The target is a heavy-metal-associated domain-containing protein from a Vallitaleaceae bacterium, possibly just one domain of it. Its site spans helices and neighbouring loops, and the binder is an antibody Fv.

Target sequence: MKRIVYKVDGIRNGTEKIQMKKALEKVTGVQEIAIDRVDSSIDIKYNPPATEDAITDTIESTGHEIKGESSDDSIVGGLDTNA

Starting design: VH: EVQLVQSGPELKKPGASVKVSCKASGYIFTDHKINWVRQAPGQGLEWMGWIHAILDKSTYADDFKGRFVFSLDTSVSTAYLQISSLKAEDTAVYYCERGRNLDNWGQGTLVTVSS VL: DIQVTQSPSSLSASVGDRVTITCITSTDVGSKLNWYQQKPGKVPKLLISGASTLQPGVPSRFSGSGSGTDFTLTISSLQPEDVATYYCLQRQPLLPTFGQGTKVEIK

Computed backbone of the complex, before any changes:
């Protein structure tokens, strides 16, 4: 199981949170979604065939800008992935 | 491997309609949006909009609100661009493209509109 | 909508010359700017994503720089096969916008 956390431009209300969650649930292979409106973060656990490309496509298509990301399965250690 | 294969060239008269197809393979069709991009002869690239099956949503750039309609047939992994009331200025190559970075392009479909 | 101004609109240079093309966006887009090459009669090809990330298979003479509103594509030593029109694309927010293109020719 892979995990990634995205920071976004802000989730302004409960309706946006529900819309985001419903969209991400439909991405094939997404297992768990935790959305934190205060932290403006989306924590996703997923298996193949889900990809970061499909997940980020979905997030952006709901009208949100991705500001940064971090991943437990990345070997890009020493690089700042929080942008 | 991701592939987008578009329908062949079209020759139409003003006032007709055209439907360009874009068949996708090599990925889960419904998990990604399809963009449409126009290029008139000798001109630059214009982003027209996108359609996304999961979101059941289409977004059109301002210049393409009206006569341009995007649709999908998920059973055959195919996106469509329909242009109604064709005008001479609609003569262009129309590209479909998959992804948020516009990095996977179809080969383009030339639509020629002349009387 | 975010406007993208690309310059120059065309240029002519000799083989081996250093070529620079610029894009300026009306709004801060961070690093969300891509560069494309379109050779005559071909589909566009992504060269650089995220302002500076060179795509696989793209020759190292291509590089990108910039952030915010000012972006540059550089060809360090122009080759005959680089004759093409180059486009920048801002992809933030949801509504991407292409620059108008820069036609590069060999003199």
């Amino acid at each position: 199981m892979k995990r990634i956390v995205y920071k976004v431009d802000g989730i302004r209300n409960g309706t946006e949170k529900i819309q985001m969650k419903k969209a991400l649930e439909k991405v094939t292979g997404v297992q768990e979604i935790a959305i934190d409106r205060v932290d403006s973060s989306i924590d996703i656990k997923y298996n193949p065939p889900a990809t970061e490309d499909a997940i980020t496509d979905t997030i952006e298509s709901t009208g949100h800008e991705i500001k940064g990301e971090s991943s437990d399965d990345s070997i890009v250690g020493g690089l700042d992935t929080n942008a | 491997e991701v592939q987008l294969v578009q329908s062949g060239p079209e020759l139409k008269k003003p006032g007709a309609s055209v439907k360009v197809s874009c068949k996708a393979s090599g990925y889960i069709f419904t998990d990604h949006k399809i963009n449409w991009v126009r290029q008139a002869p000798g001109q630059g690239l214009e982003w027209m909009g996108w359609i996304h099956a999961i979101l059941d949503k289409s977004t059109y750039a301002d210049d393409f609100k009206g006569r341009f309609v995007f649709s999908l047939d998920t059973s055959v992994s195919t996106a469509y661009l329909q242009i109604s009331s064709l005008k001479a200025e609609d003569t262009a190559v129309y590209y479909c493209e998959r992804g948020r970075n516009l990095d996977n392009w179809g080969q383009g479909t030339l639509v020629t509109v002349s009387s | 909508d975010i406007q993208v101004t690309q310059s120059p609109s065309s240029l002519s240079a000799s083989v081996g010359d250093r070529v620079t093309i610029t894009c300026i966006t009306s709004t801060d887009v961070g690093s969300k700017l891509n560069w494309y090459q379109q050779k005559p009669g071909k589909v566009p090809k992504l060269l650089i994503s995220g302002a500076s990330t060179l795509q696989p298979g793209v020759p190292s003479r291509f590089s990108g720089s910039g952030s915010g509103t000012d972006f540059t594509l550089t060809i360090s030593s122009l080759q005959p096969e680089d004759v093409a029109t180059y486009y920048c694309l801002q992809r933030q927010p949801l509504l991407p916008t292409f620059g108008q293109g820069t036609k590069v020719e060999i003199k």

All structures and binding effects here come from computer modelling, not measurement. Numbering runs sequentially along each chain, and binder residues are labelled heavy-chain or light-chain. Each trial mutates the best design so far, called the template, and is compared with it. Only an improvement replaces the template.

## Trial 1

Heavy-chain His32, in CDR-H1, rests against target Asp53 and Ala54. What does phenylalanine in its place do?

Prediction: Computed binding goes up, and the mutation joins the template. The ring also reaches target Asp57, as does a backbone hydrogen bond from heavy-chain Arg100. A larger ring probably covers this helix better.

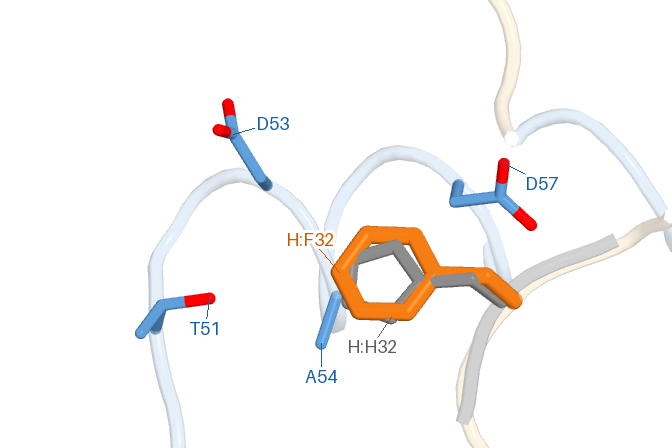
Phenylalanine (orange) in place of heavy-chain His32 (gray), with target Asp53, Ala54 and Asp57 (blue). Only one of the repeated predictions is pictured each time, with dashes for its possible hydrogen bonds; the text follows the consensus of the predictions, so the two can differ.

## Trial 2

Heavy-chain Asp31 touches target Val27, and heavy-chain Leu55 touches target Ser61. What about tyrosine in place of the first and lysine in place of the second?

Prediction: The pair is expected to reduce affinity greatly. No reliable pose emerges, and this trial cannot apportion blame.

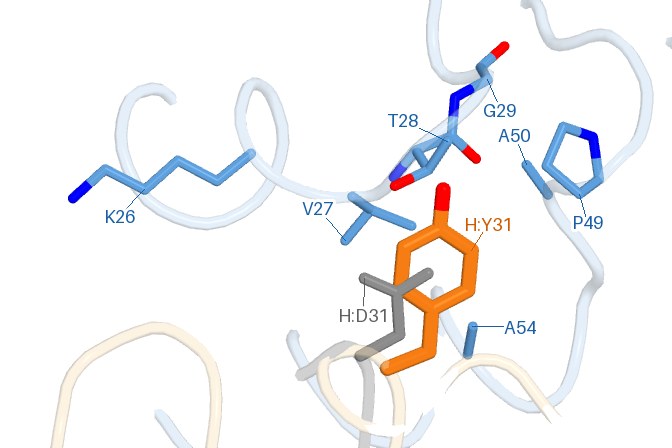
Tyrosine in place of heavy-chain Asp31, overlaid on the template's pose near target Val27 and Thr28.

## Trial 3

How does glutamate fare in place of light-chain Leu94, which lies against target Gly63 from CDR-L3?

Prediction: This variant is a poorer predicted binder. Glutamate only grazes the glycine, suggesting that a nonpolar side chain suits this loop better.

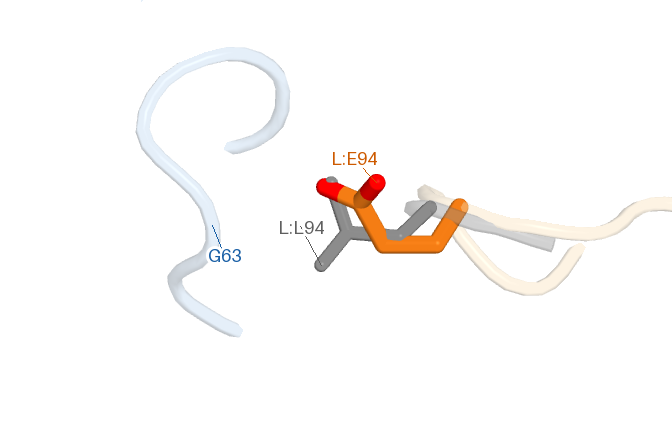
Glutamate in place of light-chain Leu94, with target Gly63.

## Trial 4

Heavy-chain Ile54, in CDR-H2, nestles against target Ala23, Lys26 and Val27. What happens with methionine in its place?

Prediction: Computed binding goes down. The Ala23 contact disappears, along with heavy-chain His52's hydrogen bond to target Asp57. A flexible, unbranched chain may fill this patch less snugly.

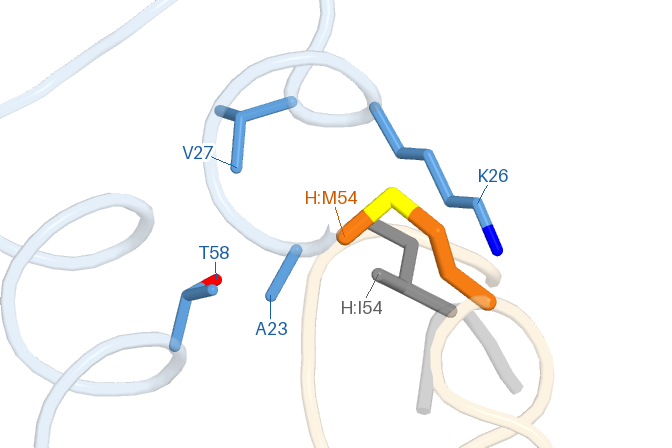
Methionine in place of heavy-chain Ile54, with target Ala23, Lys26 and Val27.

## Trial 5

What does tyrosine in place of heavy-chain Asp31, beside target Val27, do alone?

Prediction: It is predicted to diminish binding sharply. Even without the lysine mutation there is no dependable pose, perhaps because the ring is too bulky here.

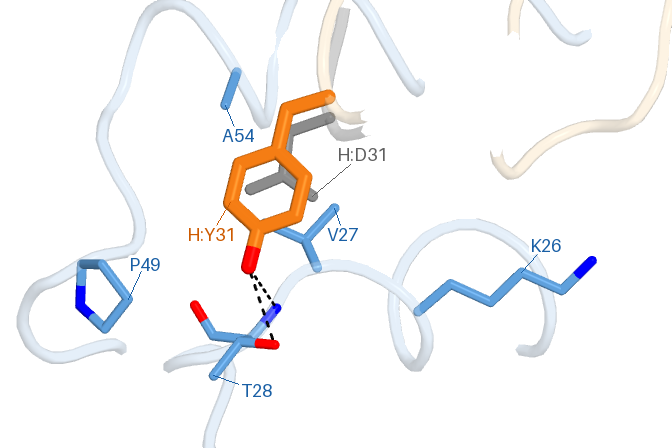
Tyrosine in place of heavy-chain Asp31, with target Val27, Thr28 and Pro49.

## Trial 6

What about histidine in place of light-chain Leu94, against target Gly63?

Prediction: The mutation is expected to reduce affinity. Histidine touches the glycine and hydrogen-bonds to its backbone, but heavy-chain Arg100 loses its bond to target Thr56. Nonpolar packing again seems preferable.

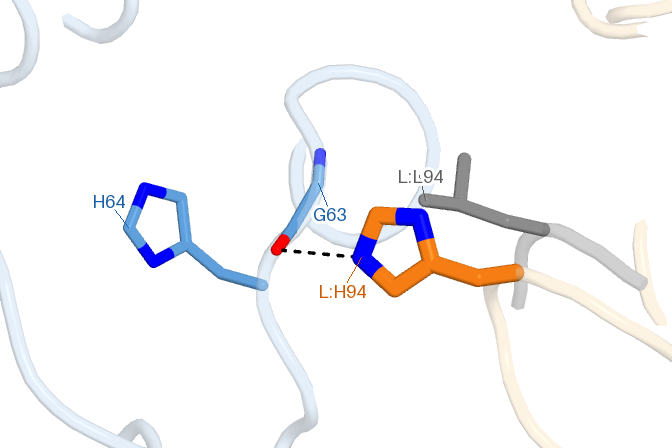
Histidine in place of light-chain Leu94, with target Gly63 and His64.

## Trial 7

Heavy-chain Arg100, in CDR-H3, hydrogen-bonds to target Thr56 and Asp57 and forms a salt bridge with Glu60. How does phenylalanine fare in its place?

Prediction: Computed binding goes down steeply. The pose shifts, and the ring finds no lasting contact, probably because it cannot replace arginine's charge and side-chain hydrogen bonding.

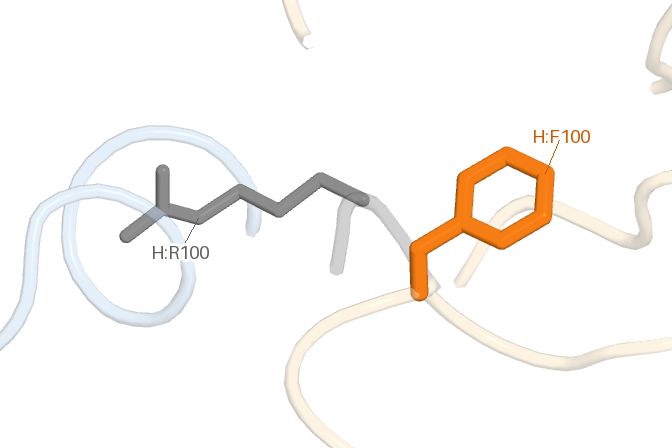
Phenylalanine in place of heavy-chain Arg100, with the template overlaid on the variant's pose.

## Trial 8

What does leucine do in place of its isomer, heavy-chain Ile54, against target Ala23, Lys26 and Val27?

Prediction: It is predicted to be harmful. Leucine keeps only Lys26, adding a backbone hydrogen bond there, while heavy-chain His52 and Arg100 each lose a hydrogen bond. Where the side chain branches appears to matter.

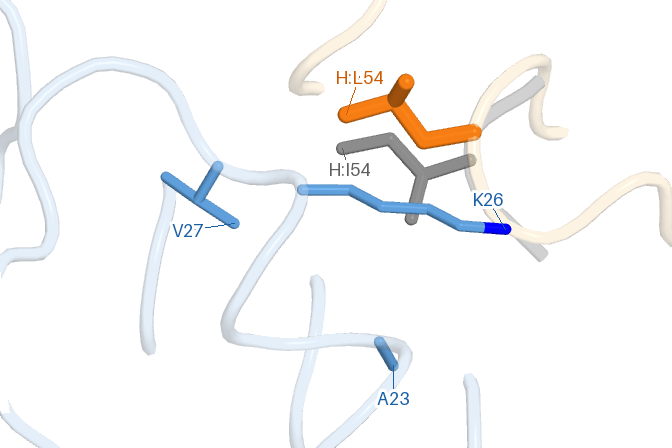
Leucine in place of heavy-chain Ile54, with target Ala23, Lys26 and Val27.

## Trial 9

Heavy-chain Gly99, in CDR-H3, just brushes target Asp57. What follows from valine in its place?

Prediction: The result is a far poorer predicted binder, with no trustworthy pose. The loop may need glycine's small size or backbone freedom.

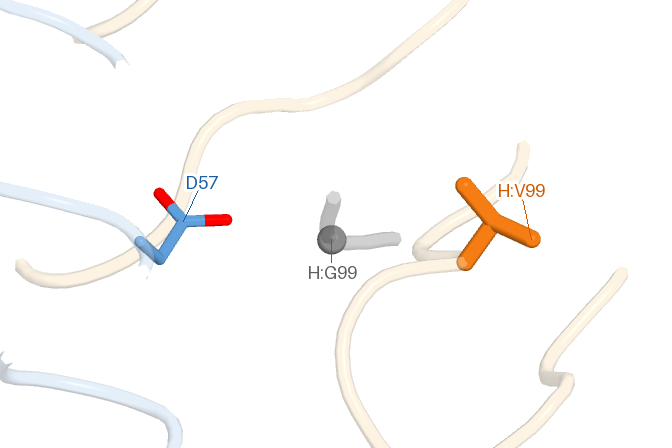
Valine in place of heavy-chain Gly99, overlaid on the template's pose near target Asp57.

## Trial 10

How about tyrosine in place of heavy-chain Ile54, facing target Ala23, Lys26 and Val27?

Prediction: It is expected to reduce affinity severely. The complex cannot be modelled with confidence, and the ring is plausibly too large for this patch.

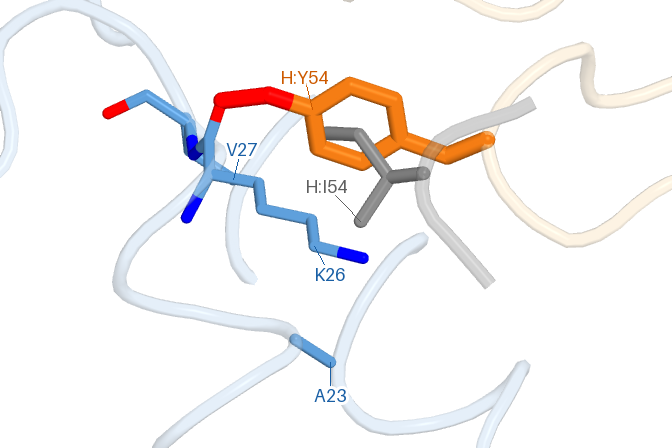
Tyrosine in place of heavy-chain Ile54, with target Ala23, Lys26 and Val27.

## Trial 11

What happens with valine in place of heavy-chain Asp31, beside target Val27, plus histidine in place of heavy-chain Arg100, which engages target Thr56, Asp57 and Glu60?

Prediction: Together they are predicted to diminish binding. Valine makes only glancing contacts, histidine keeps the hydrogen bonds without the salt bridge, and heavy-chain Ile54 slips off target Ala23 and Val27. Either mutation could be responsible.

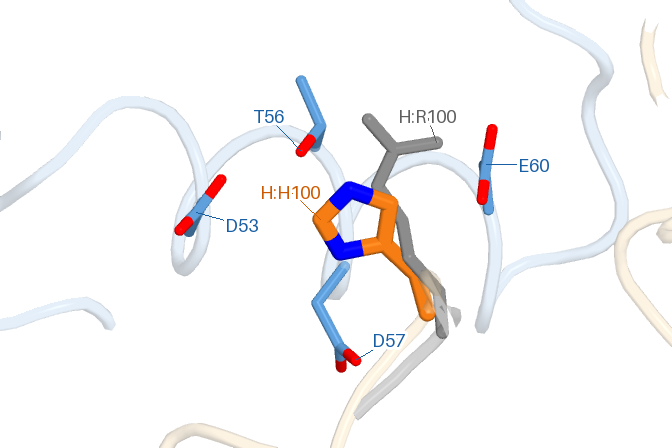
Histidine in place of heavy-chain Arg100, with target Asp53, Thr56, Asp57 and Glu60.

## Trial 12

What does alanine do in place of heavy-chain Ile54, the partner of target Ala23, Lys26 and Val27?

Prediction: Computed binding goes far down, leaving the pose uncertain. A methyl group is probably too small to span the patch.

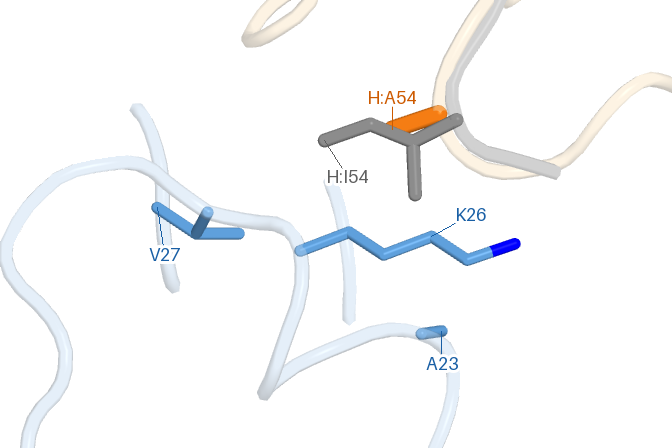
Alanine in place of heavy-chain Ile54, overlaid on the template's pose near target Ala23, Lys26 and Val27.

## Trial 13

Light-chain Arg91, in CDR-L3, forms a salt bridge with target Glu60. What about valine in its place?

Prediction: The mutation is predicted to be very harmful. Short, neutral valine makes no stable contact with the target, suggesting that the charge pair is important.

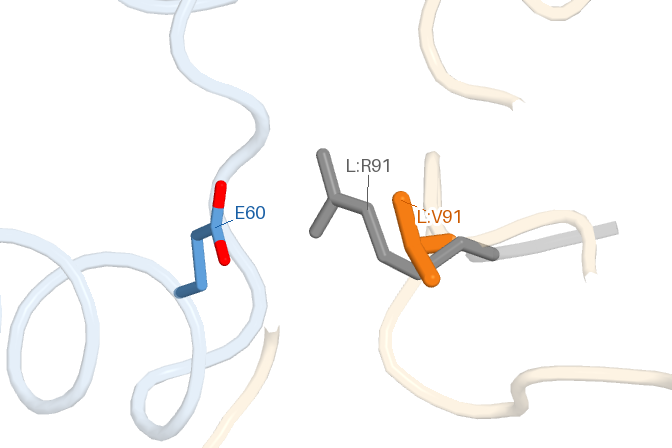
Valine in place of light-chain Arg91, with target Glu60.

## Trial 14

Light-chain Lys32, in CDR-L1, forms a salt bridge with target Glu65. How does tyrosine fare in its place?

Prediction: It is predicted to boost binding and enters the template. Tyrosine lies against target Glu60 and Glu65, hydrogen-bonding to Glu60 and the Ile66 backbone, while light-chain Gln92 and Pro93 gain contacts. These gains apparently outweigh the lost salt bridge.

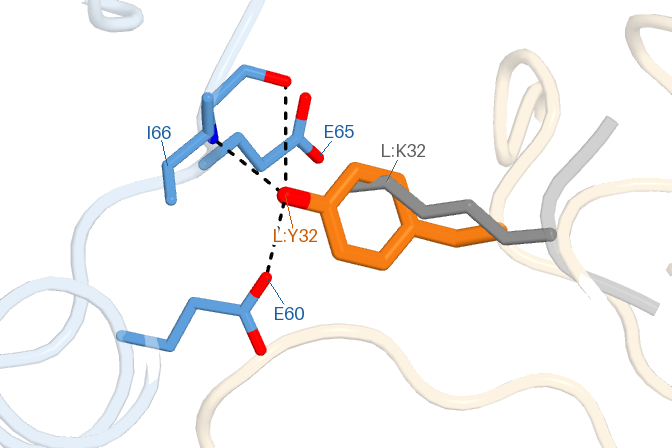
Tyrosine in place of light-chain Lys32, with target Glu60, Glu65 and Ile66.

## Trial 15

Heavy-chain Phe32 covers target Asp53, Ala54 and Asp57. What does restoring histidine in its place do now?

Prediction: The reversal is expected to reduce affinity, so phenylalanine stays. Histidine misses Asp57, and heavy-chain Lys33, His52 and Arg100 lose hydrogen bonds, suggesting that phenylalanine also steadies its neighbours.

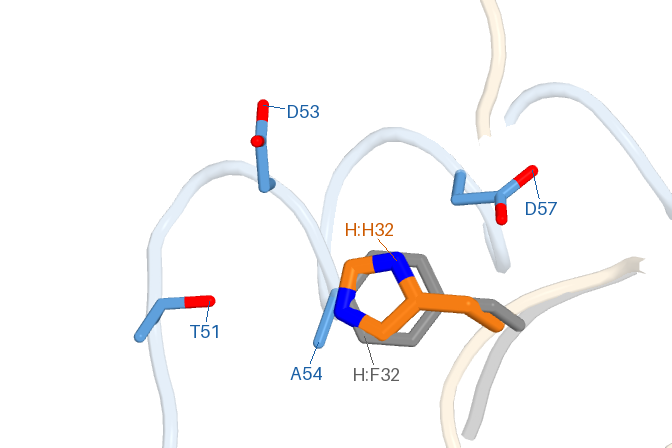
Histidine in place of heavy-chain Phe32, with target Asp53, Ala54 and Asp57.

## Trial 16

Heavy-chain Lys33 leans on target Asp57 and hydrogen-bonds to it and to Ser61. What follows from arginine in its place?

Prediction: This is a better predicted binder and becomes the template. Arginine keeps the hydrogen bonds but not the packing, while light-chain Leu94 reaches target Ser61. These contacts do not clearly explain the gain.

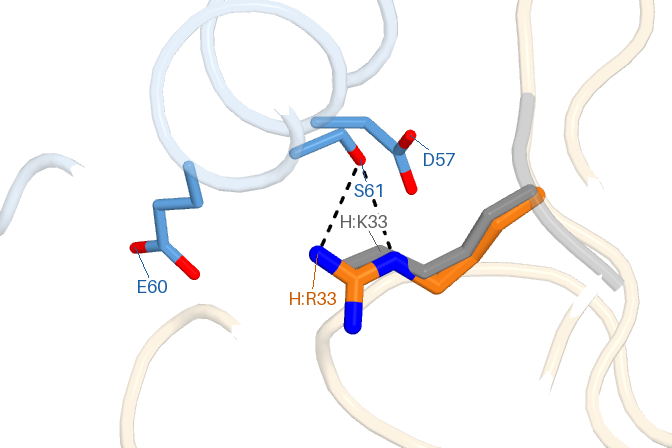
Arginine in place of heavy-chain Lys33, with target Asp57, Glu60 and Ser61.

## Trial 17

Heavy-chain Asp31 touches target Val27 and hydrogen-bonds to the Thr28 backbone, while heavy-chain Arg98 skims target Asp53. What about tryptophan in place of the first and aspartate in place of the second?

Prediction: Computed binding goes down sharply. Tryptophan packs broadly but loses the hydrogen bond, aspartate finds no steady partner, and heavy-chain Ile54 and Arg100 shed contacts. Bulk, charge reversal or both may be responsible.

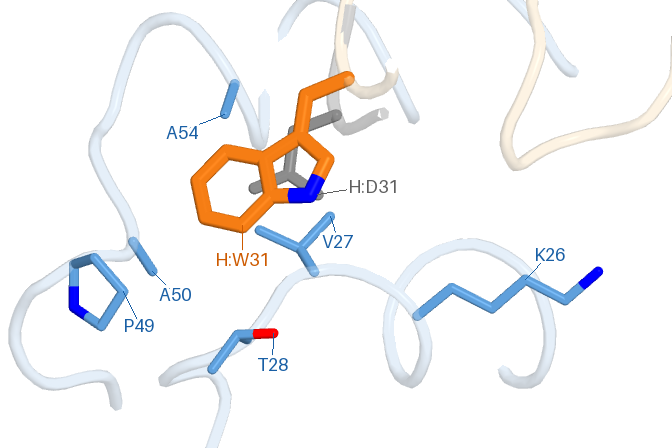
Tryptophan in place of heavy-chain Asp31, with target Val27, Thr28, Pro49 and Ala54.

## Trial 18

What happens with asparagine in place of heavy-chain Asp31, which meets target Val27 and Thr28, plus serine in place of light-chain Pro96, which has no lasting target contact?

Prediction: The pair is expected to enhance affinity, and both are kept. Asparagine retains the hydrogen bond and adds packing against target Thr28 and Ala54. Serine finds no steady contact but might alter its loop, so neither earns sole credit.

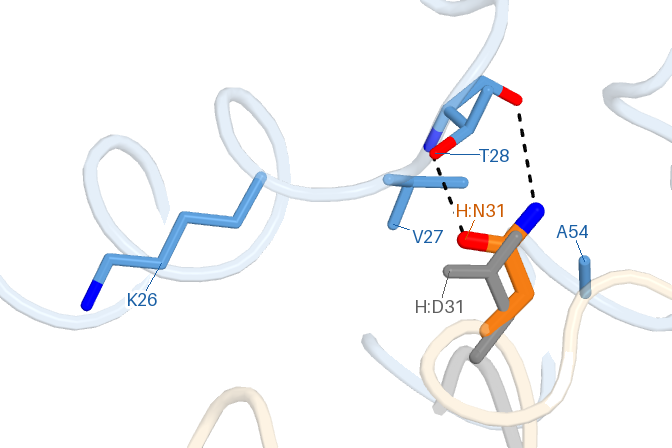
Asparagine in place of heavy-chain Asp31, with target Val27, Thr28 and Ala54.

## What does this target want?

The best design, a far better predicted binder than the start, carries heavy-chain Asn31, Phe32 and Arg33 with light-chain Tyr32 and Ser96.

Final design: VH: EVQLVQSGPELKKPGASVKVSCKASGYIFTNFRINWVRQAPGQGLEWMGWIHAILDKSTYADDFKGRFVFSLDTSVSTAYLQISSLKAEDTAVYYCERGRNLDNWGQGTLVTVSS VL: DIQVTQSPSSLSASVGDRVTITCITSTDVGSYLNWYQQKPGKVPKLLISGASTLQPGVPSRFSGSGSGTDFTLTISSLQPEDVATYYCLQRQPLLSTFGQGTKVEIK

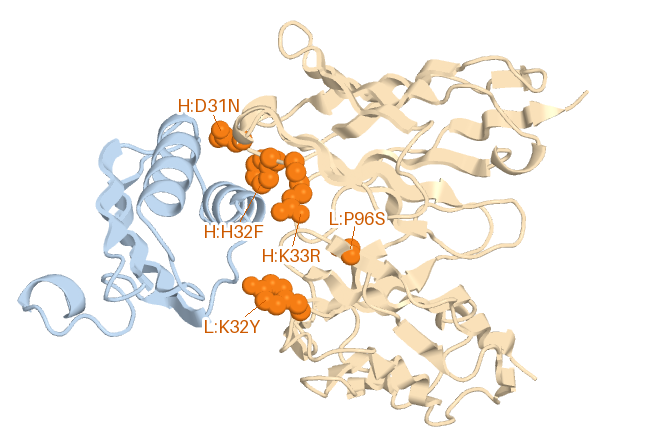
The final complex, with the target pale blue, the binder pale orange and mutated side chains as orange spheres.

The predictions favor positive charge facing the acidic helix: heavy-chain Arg33 at target Asp57, and heavy-chain Arg100 and light-chain Arg91 at target Glu60. They also favor aromatic rings alongside, with heavy-chain Phe32 over target Asp53, Ala54 and Asp57, and light-chain Tyr32 spanning target Glu60, Glu65 and Ile66.

Nonpolar contacts appear to depend on fit. Heavy-chain Ile54 outperforms every replacement tried against target Ala23, Lys26 and Val27, and light-chain Leu94 beats both polar alternatives at target Gly63. At heavy-chain position 31, the predictions favor a small hydrogen-bonding side chain. They argue against bulky rings there, against enlarging heavy-chain Gly99, and against removing either arginine paired with target Glu60.